The target is a SnoaL-like domain-containing protein from Burkholderia pseudomallei.

Target sequence: MSNNMQTVRESYEAFHRRDLPGVLAALAPDVRWTHPDGMSPYGLGGTKHGHDEVIAFIRHVPTHIAEMRLAPDEFIESGERIVVLGTRRVTAVNGRSATLKFVHVWRFENGRAVTFEDHFDTAEMIRLITA

Starting binder sequence: SALEEMAELIKQLKEAQASGNVKKVEEILDEMEEVIEKYAKNASPEAVAAFFAELEEAFSDEDGEALWPIAVIIYLALRRIQSRSQ

Modelled complex:
Amino acid sequence: MSNNMQTVRESYEAFHRRDLPGVLAALAPDVRWTHPDGMSPYGLGGTKHGHDEVIAFIRHVPTHIAEMRLAPDEFIESGERIVVLGTRRVTAVNGRSATLKFVHVWRFENGRAVTFEDHFDTAEMIRLITA
Amino acid sequence: SALEEMAELIKQLKEAQASGNVKKVEEILDEMEEVIEKYAKNASPEAVAAFFAELEEAFSDEDGEALWPIAVIIYLALRRIQSRSQ
């Protein structure tokens, strides 16, 4: 297992434990951390730059999402990129829950992620959090 | 006490979430941050650590993991304490 792959796996374990320092440790200080623009009306989209903006994003999540459990399934490494395919159990603040697919794309330089992208069906997510 | 203040704010947070009041959620998160920072400013490192452990235990999900709002607010408080020591 590569050092980058170990970092990715440890980051998901940190997320499960609510270990915010552990989640940030995988990210370069100047990371570009991106969610689909379709989520921007809910404060949950666009590109965040650096740790402070990532923290602000995570702090904003409880306005729409009460709980999220990630289940990464496949880890595909190609050069400095790692693609993670999986599902997540999402509970909206209105009490509705669903299991939704995600794809995470990580790109590494010097042992830390310089980009992170969360790709998913925004229509499914929006229906869950607004219905 | 600070723990009692946090318990009331967490109750209000859940009510604001259930009603879809995004602005109120943000206001409550700000208030929680202020309570924790005030306590941490006036307590020994050992008392602060014990207080954070009590918060994480008292306000956890069904798997026993701290709620994300609690984890974030504790992180921000710890970072503020570190910046004051430098």

All structures and binding changes described here are computational predictions, and none has been checked by measurement.

Step 1. What does p.Pro69Thr + p.Arg79Ser do? In binder helix 4, Pro69 rests against target Pro62, and Arg79 forms a salt bridge with target Asp52.

Result: The pair is expected to reduce affinity sharply, so the starting design remains the parent. Thr69 still meets target Pro62, but Ser79 has no lasting contact. The lost charge pair may matter, though the edits cannot be separated here.

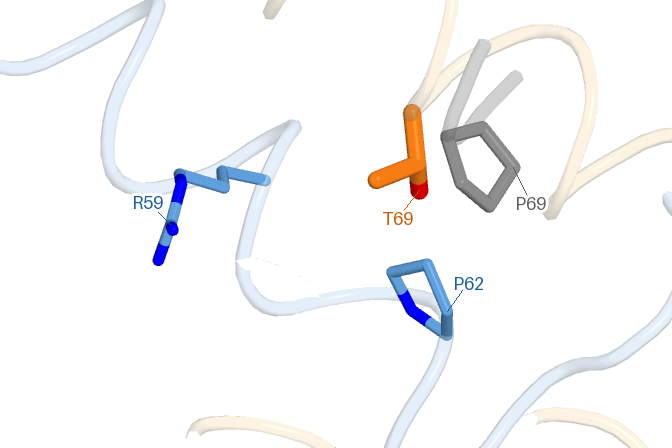
The edit p.Pro69Thr near target Arg59 and Pro62, with the old side chain gray, the new one orange and target residues blue. Each close-up shows one of several predicted models, with close polar atoms joined by dashes; the description keeps to bonds found in a majority of the models.

Step 2. How does p.Glu26Phe + p.Asp61Asn fare? Glu26, in binder helix 2, touches target Thr63, hydrogen-bonds to His60 and pairs with Arg59. Binder loop residue Asp61 pairs with target Arg18 and Arg69, close to the like-charged Glu67.

Result: Affinity is expected to fall, and the parent stays. Phe26 lies against target His60 and Thr63, while Asn61 hydrogen-bonds to target Glu67. These contacts may not repay the salt bridges both acids give up.

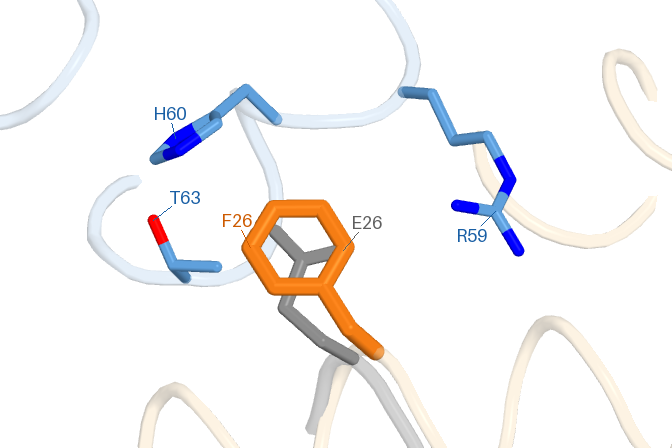
The edit p.Glu26Phe with target Arg59, His60 and Thr63.

Step 3. What follows from p.Val22Ser + p.Glu33Gln? Both sit in binder helix 2, where Val22 touches target Thr63 and Glu33 forms a salt bridge with target Arg59.

Result: The pair is expected to enhance affinity, and this design becomes the parent. Ser22 keeps the contact with target Thr63, while Gln33 only grazes Arg59. Binder Asp30 already pairs with that arginine, so another acid may be dispensable, but neither edit can be credited alone.

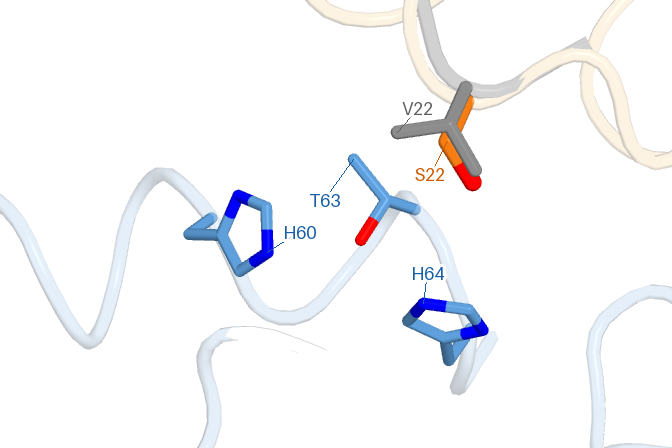
The edit p.Val22Ser with target His60, Thr63 and His64.

Step 4. What happens with p.Gln17Arg? From binder helix 1, Gln17 hydrogen-bonds to the backbone of target Pro62 and leans on Val93.

Result: A large drop in affinity is expected, and the edit is dropped. Arg17 touches target Ala66 and Val93 but lacks the backbone bond, and binder helix 2 loses contacts with target Arg59, His60 and Thr63. The longer side chain probably disturbs how the neighboring helix sits.

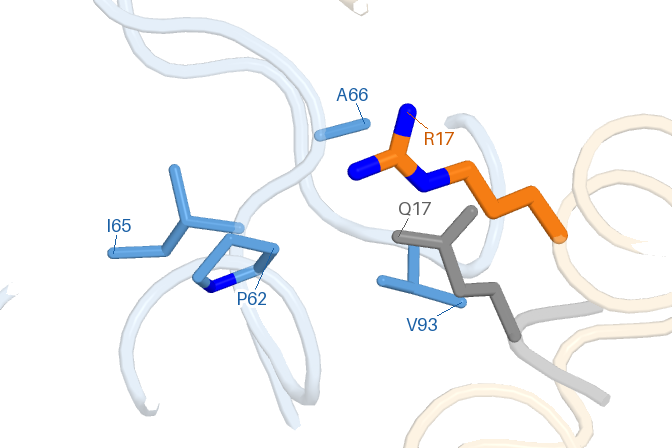
The edit p.Gln17Arg with target Pro62, Ile65, Ala66 and Val93.

Step 5. What about p.Leu29Ile? Leu29, in binder helix 2, lies against target Arg59.

Result: This edit is expected to enhance affinity and joins p.Val22Ser + p.Glu33Gln in the new parent. Ile29 touches target Pro62 as well as Arg59. Branching nearer the backbone seems to place its nonpolar bulk where it can meet the proline ring.

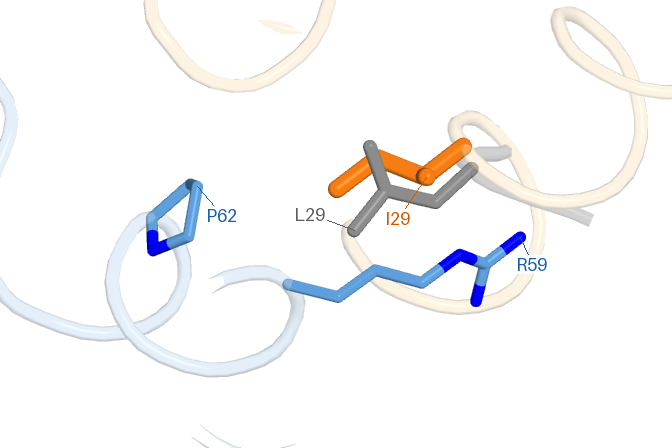
The edit p.Leu29Ile with target Arg59 and Pro62.

Step 6. What is the effect of p.Ser83Lys? Ser83, in binder helix 4, has no persistent contact with the target.

Result: The edit is expected to reduce affinity greatly and is not kept. Lys83 has no persistent contact either, so the contacts leave this outcome unexplained.

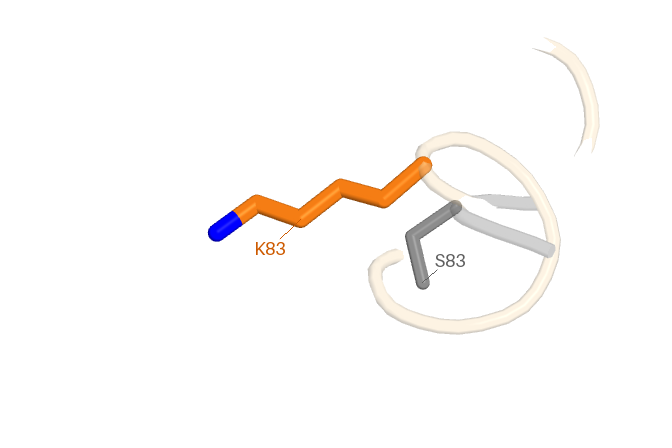
The edit p.Ser83Lys, with no target residue near enough to draw.

Step 7. How does p.Trp68Phe + p.Val72Ala compare with the parent? In binder helix 4, Trp68 nestles among target Phe15, Arg18, Leu20 and Ile58, and Val72 touches target Arg59.

Result: Affinity is expected to be much lower, so the parent stands. Phe68 keeps the same partners, and Ala72 touches target Ile55 and Arg59. Both side chains are smaller and may fill the interface less well. Binder Glu26 also loses its bond to target His60.

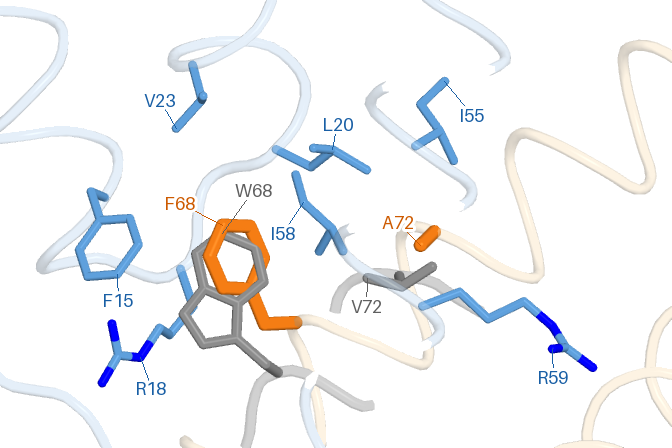
The edits p.Trp68Phe + p.Val72Ala with target Phe15, Arg18, Leu20, Ile55, Ile58 and Arg59.

Step 8. What comes of p.Pro69Phe + p.Ala71Glu? These small residues of binder helix 4 touch target Pro62 and Arg18, respectively.

Result: The pair is expected to reduce affinity severely and is set aside. The binder cannot be placed reliably on the target, so new contacts cannot be described. Crowding by either larger side chain is one possible cause.

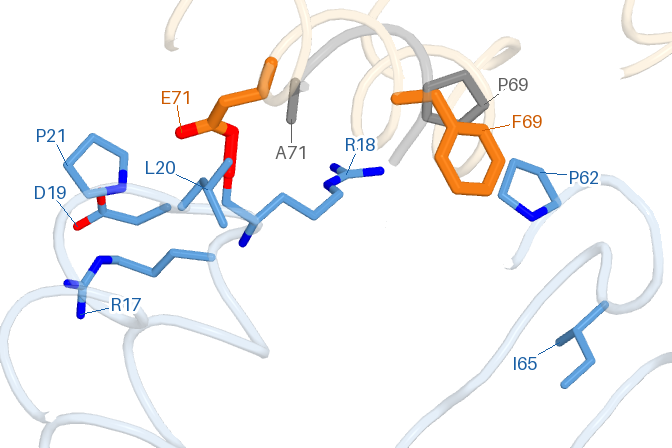
The edits p.Pro69Phe + p.Ala71Glu with target Arg17, Arg18, Leu20 and Pro62.

Step 9. What does p.Glu46Ala + p.Pro69Thr change? Glu46, in binder helix 3, makes no lasting target contact, while binder Pro69 meets target Pro62.

Result: A steep loss of affinity is expected, and neither edit is kept. Ala46 stays out of contact. Thr69 turns to target Arg59, touching it and hydrogen-bonding to its backbone, and binder Ile29 also leaves target Pro62. The rigid proline may help seat the binder, though this step does not isolate it.

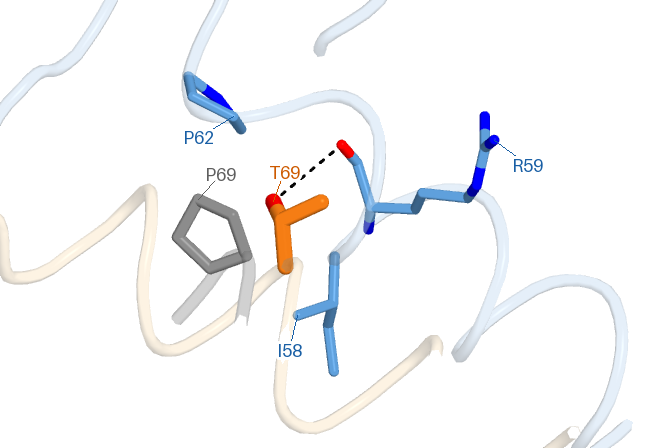
The edit p.Pro69Thr with target Ile58, Arg59 and Pro62.

Step 10. How does p.Trp68Phe + p.Ser83Lys turn out? Binder Trp68 touches target Phe15, Arg18, Leu20 and Ile58, whereas binder Ser83 has no regular partner.

Result: The combination is expected to reduce affinity strongly, leaving the parent in place. Phe68 no longer reaches target Leu20, and Lys83 finds no partner. Since p.Ser83Lys alone was already unfavorable, the smaller ring's share is unclear.

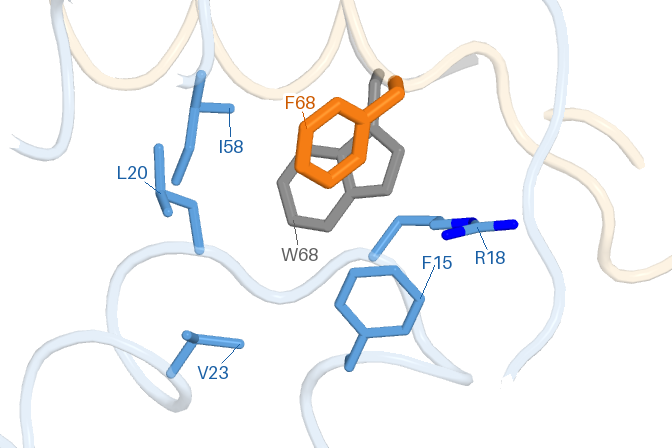
The edit p.Trp68Phe with target Phe15, Arg18, Leu20, Val23 and Ile58.

Step 11. What does p.Trp68Phe do by itself? The binder's indole ring sits in the largely nonpolar patch of target Phe15, Arg18, Leu20 and Ile58.

Result: Alone, it is expected to reduce affinity sharply, and Trp68 stays. Phe68 misses target Leu20, and binder Glu65 and Ala66 lose their contacts with target Arg18. Because Phe68 kept Leu20 in step 7, the likelier common cause is that a phenyl ring fills this patch less fully than an indole.

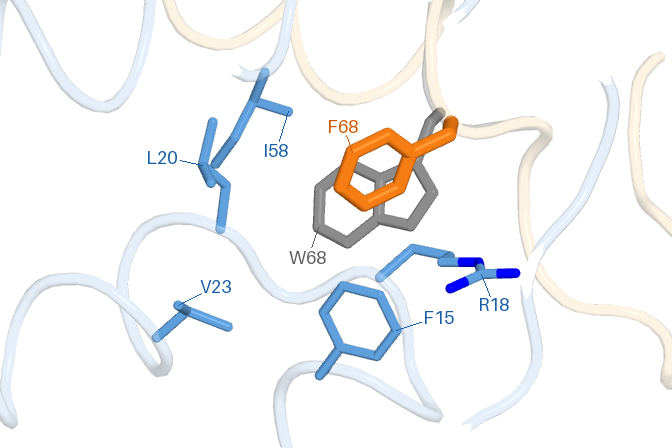
The edit p.Trp68Phe beside target Phe15, Arg18, Leu20 and Ile58.

Step 12. What happens with p.Ile36Ala + p.Trp68Phe? Ile36, in binder helix 2, has no stable target contact, while binder Trp68 occupies the patch around target Phe15.

Result: Far lower affinity is expected, and the parent is retained. No dependable bound arrangement emerges. The ring change could account for the drop, and any added effect of shortening Ile36 is unknown.

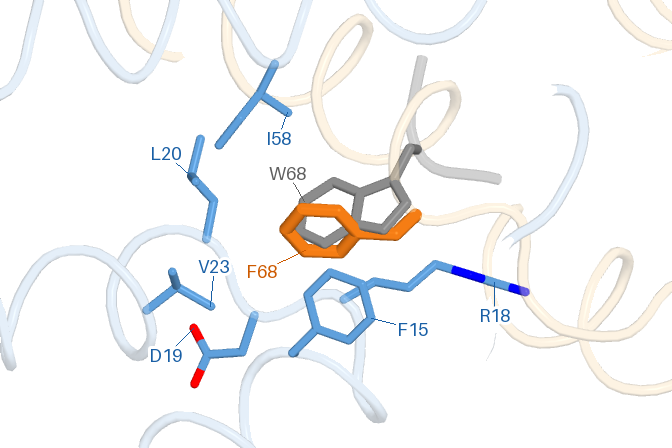
The edit p.Trp68Phe with target Phe15, Arg18, Asp19, Leu20 and Ile58.

Step 13. What does p.Arg79Ser do by itself? Binder Arg79 reaches from helix 4 to pair with target Asp52.

Result: The edit is expected to reduce affinity greatly and is discarded. Ser79 has no lasting contact, and the binder loop rearranges, losing the salt bridges from Asp61 to target Arg18 and from Asp63 to target Arg69. Short, neutral serine probably cannot replace the arginine as an anchor for this end of the helix.

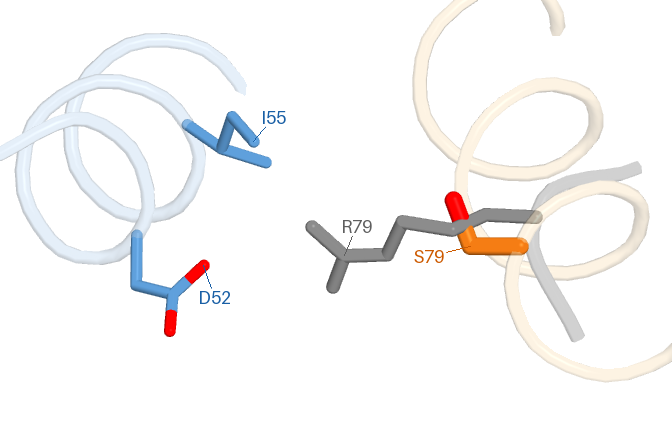
The edit p.Arg79Ser with target Asp52 and Ile55.

Step 14. How does p.Val25Ile + p.Trp68Phe fare? Val25, in binder helix 2, touches target Thr63, and binder Trp68 lies among target Phe15, Arg18, Leu20 and Ile58.

Result: Affinity is expected to fall a long way, so the parent continues. The binder's position on the target is too uncertain to assign contacts. With p.Trp68Phe present, little can be inferred about Ile25.

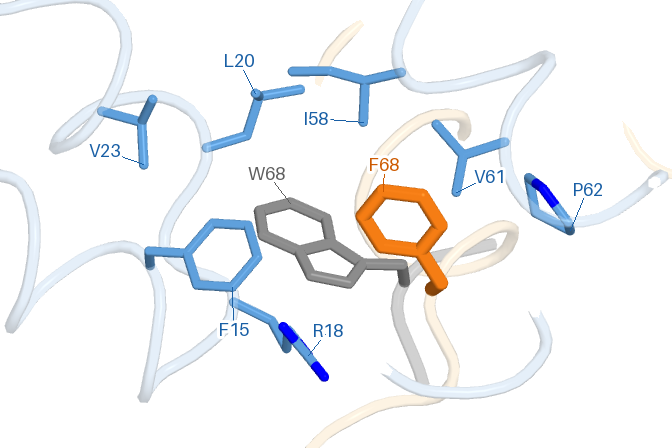
The edit p.Trp68Phe with target Phe15, Arg18, Leu20, Ile58, Val61 and Pro62.

Step 15. What follows from p.Tyr75His + p.Leu76Trp? In binder helix 4, Tyr75 covers target Leu20, Pro21, Leu24 and Ile55, and Leu76 touches that same Ile55.

Result: The pair is expected to reduce affinity heavily and is not adopted. His75 keeps the same partners and Trp76 adds target Asp52, but binder Glu65 and Ala71 lose target Arg18. The smaller, more polar histidine may suit this greasy surface poorly, or the bulky tryptophan may shift the helix.

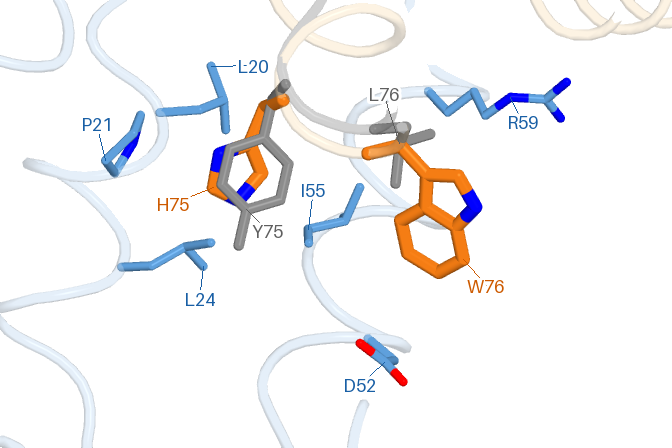
The edits p.Tyr75His + p.Leu76Trp with target Leu20, Pro21, Leu24, Asp52 and Ile55.

Step 16. What about p.Glu26Lys? In the parent, binder Glu26 hydrogen-bonds to target His60 and touches Thr63.

Result: Much weaker affinity is expected, and Glu26 remains. Lys26 holds neither contact. Like the phenylalanine of step 2, it cannot accept a side-chain hydrogen bond, and its positive charge may also be repelled by target Arg59.

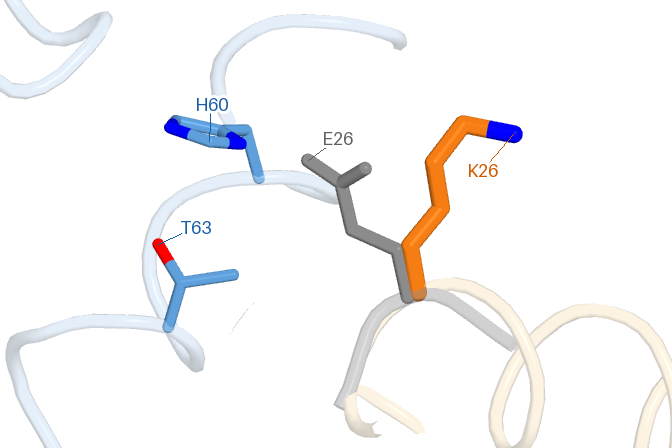
The edit p.Glu26Lys with target His60 and Thr63.

Step 17. What does p.Val25Ile do by itself? Binder Val25 lies against target Thr63, a helical turn from binder Ser22.

Result: The edit is expected to reduce affinity, so the parent is unchanged. Ile25 still touches target Thr63, but binder Ser22 no longer does. The extra carbon may nudge this part of helix 2 away.

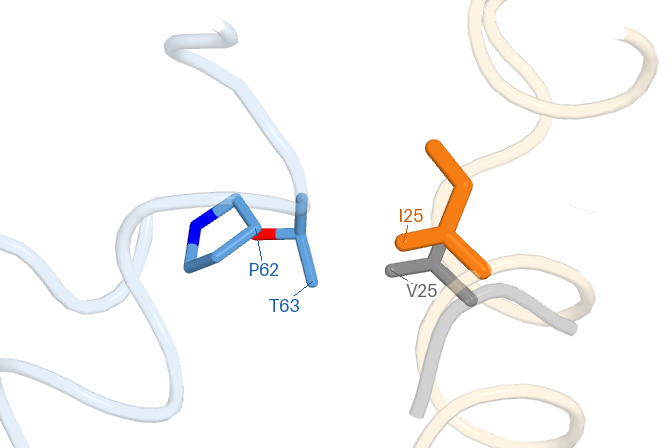
The edit p.Val25Ile with target Pro62 and Thr63.

Step 18. How does p.Gln17Arg behave now that the parent carries Ile29? Binder Gln17 still hydrogen-bonds to the backbone of target Pro62 and touches Val93.

Result: It is again expected to reduce affinity sharply and is left out. Arg17 trades the backbone bond for contact with target Ala66, while binder Ser22 and Val25 lose target Thr63 and binder Glu26 loses its bond to target His60. The repeated pattern suggests that glutamine helps keep helix 2 in place.

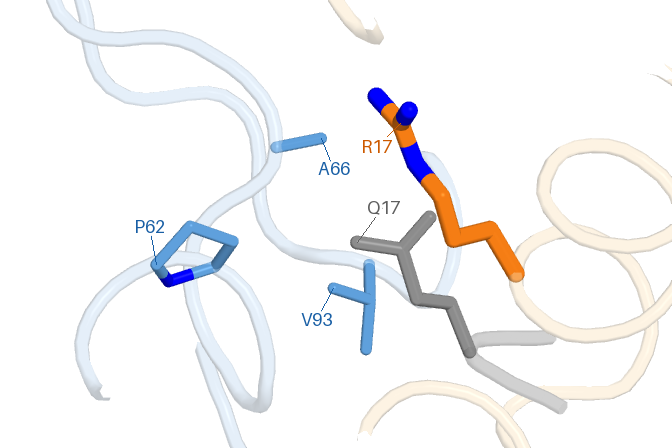
The edit p.Gln17Arg with target Pro62, Ala66 and Val93.

Step 19. What is the effect of p.Ser22Glu + p.Leu67Phe? Binder Ser22 touches target Thr63, and Leu67, in the binder loop, just brushes target Arg18.

Result: A large reduction in affinity is expected, and the parent is kept. Glu22 retains target Thr63 and adds a hydrogen bond to His64, while Phe67 has no lasting contact. Binder Asp61 and Glu65 lose their hold on target Arg18, so a disturbed loop may outweigh the new bond, though either edit could be responsible.

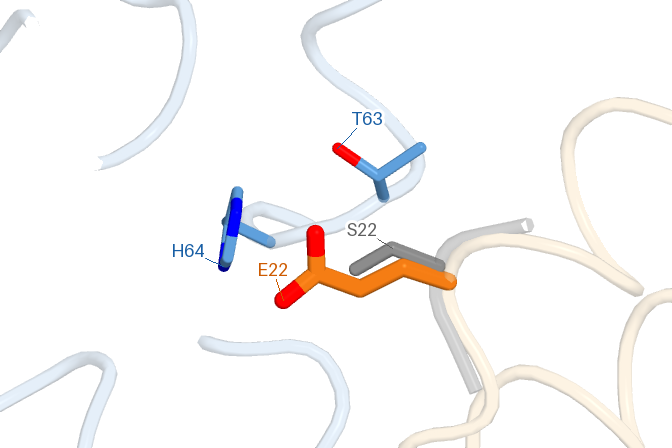
The edit p.Ser22Glu with target Thr63 and His64.

The best design overall is the one from step 5, carrying p.Val22Ser + p.Leu29Ile + p.Glu33Gln. It is predicted to bind far better than the starting design, and its interface is modelled with confidence.

Final binder sequence: SALEEMAELIKQLKEAQASGNSKKVEEIIDEMQEVIEKYAKNASPEAVAAFFAELEEAFSDEDGEALWPIAVIIYLALRRIQSRSQ

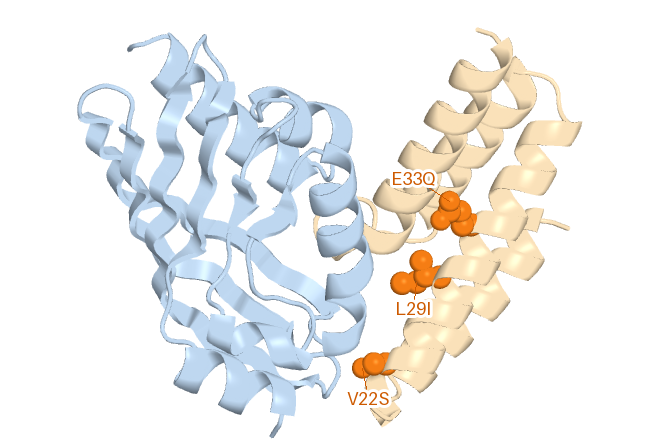
The whole final complex, with the target pale blue, the binder pale orange and side chains that differ from the start as orange spheres.

For this target, the predictions favor a binder whose helix 4 covers the nonpolar surface and ends that contact with a charge pair. Binder position 68 calls for a large tryptophan ring against target Phe15, Arg18, Leu20 and Ile58, and position 79 for arginine opposite target Asp52. Binder Pro69, Ala71, Val72, Tyr75 and Leu76 complete this face, although they were changed only in combinations.

Along target residues Arg59 to Thr63, the predictions favor close fit and well-placed polar groups. On the binder, that means Gln17 for the backbone bond to target Pro62, compact Val25 against Thr63, Glu26 for the bond to His60, and branched Ile29 against Arg59 and Pro62. Binder Ser22 and Gln33 are favored as a pair, with Gln33 hydrogen-bonding to target Arg59 in the final model while binder Asp30 supplies the salt bridge. In the binder loop, acidic Asp61 pairs with target Arg18 and Arg69, and Asp63 with target Arg69.

The predictions disfavor a smaller ring at binder position 68, serine at 79, extra bulk at 25, and positive side chains at 17, 26 and, for reasons the contacts do not reveal, 83.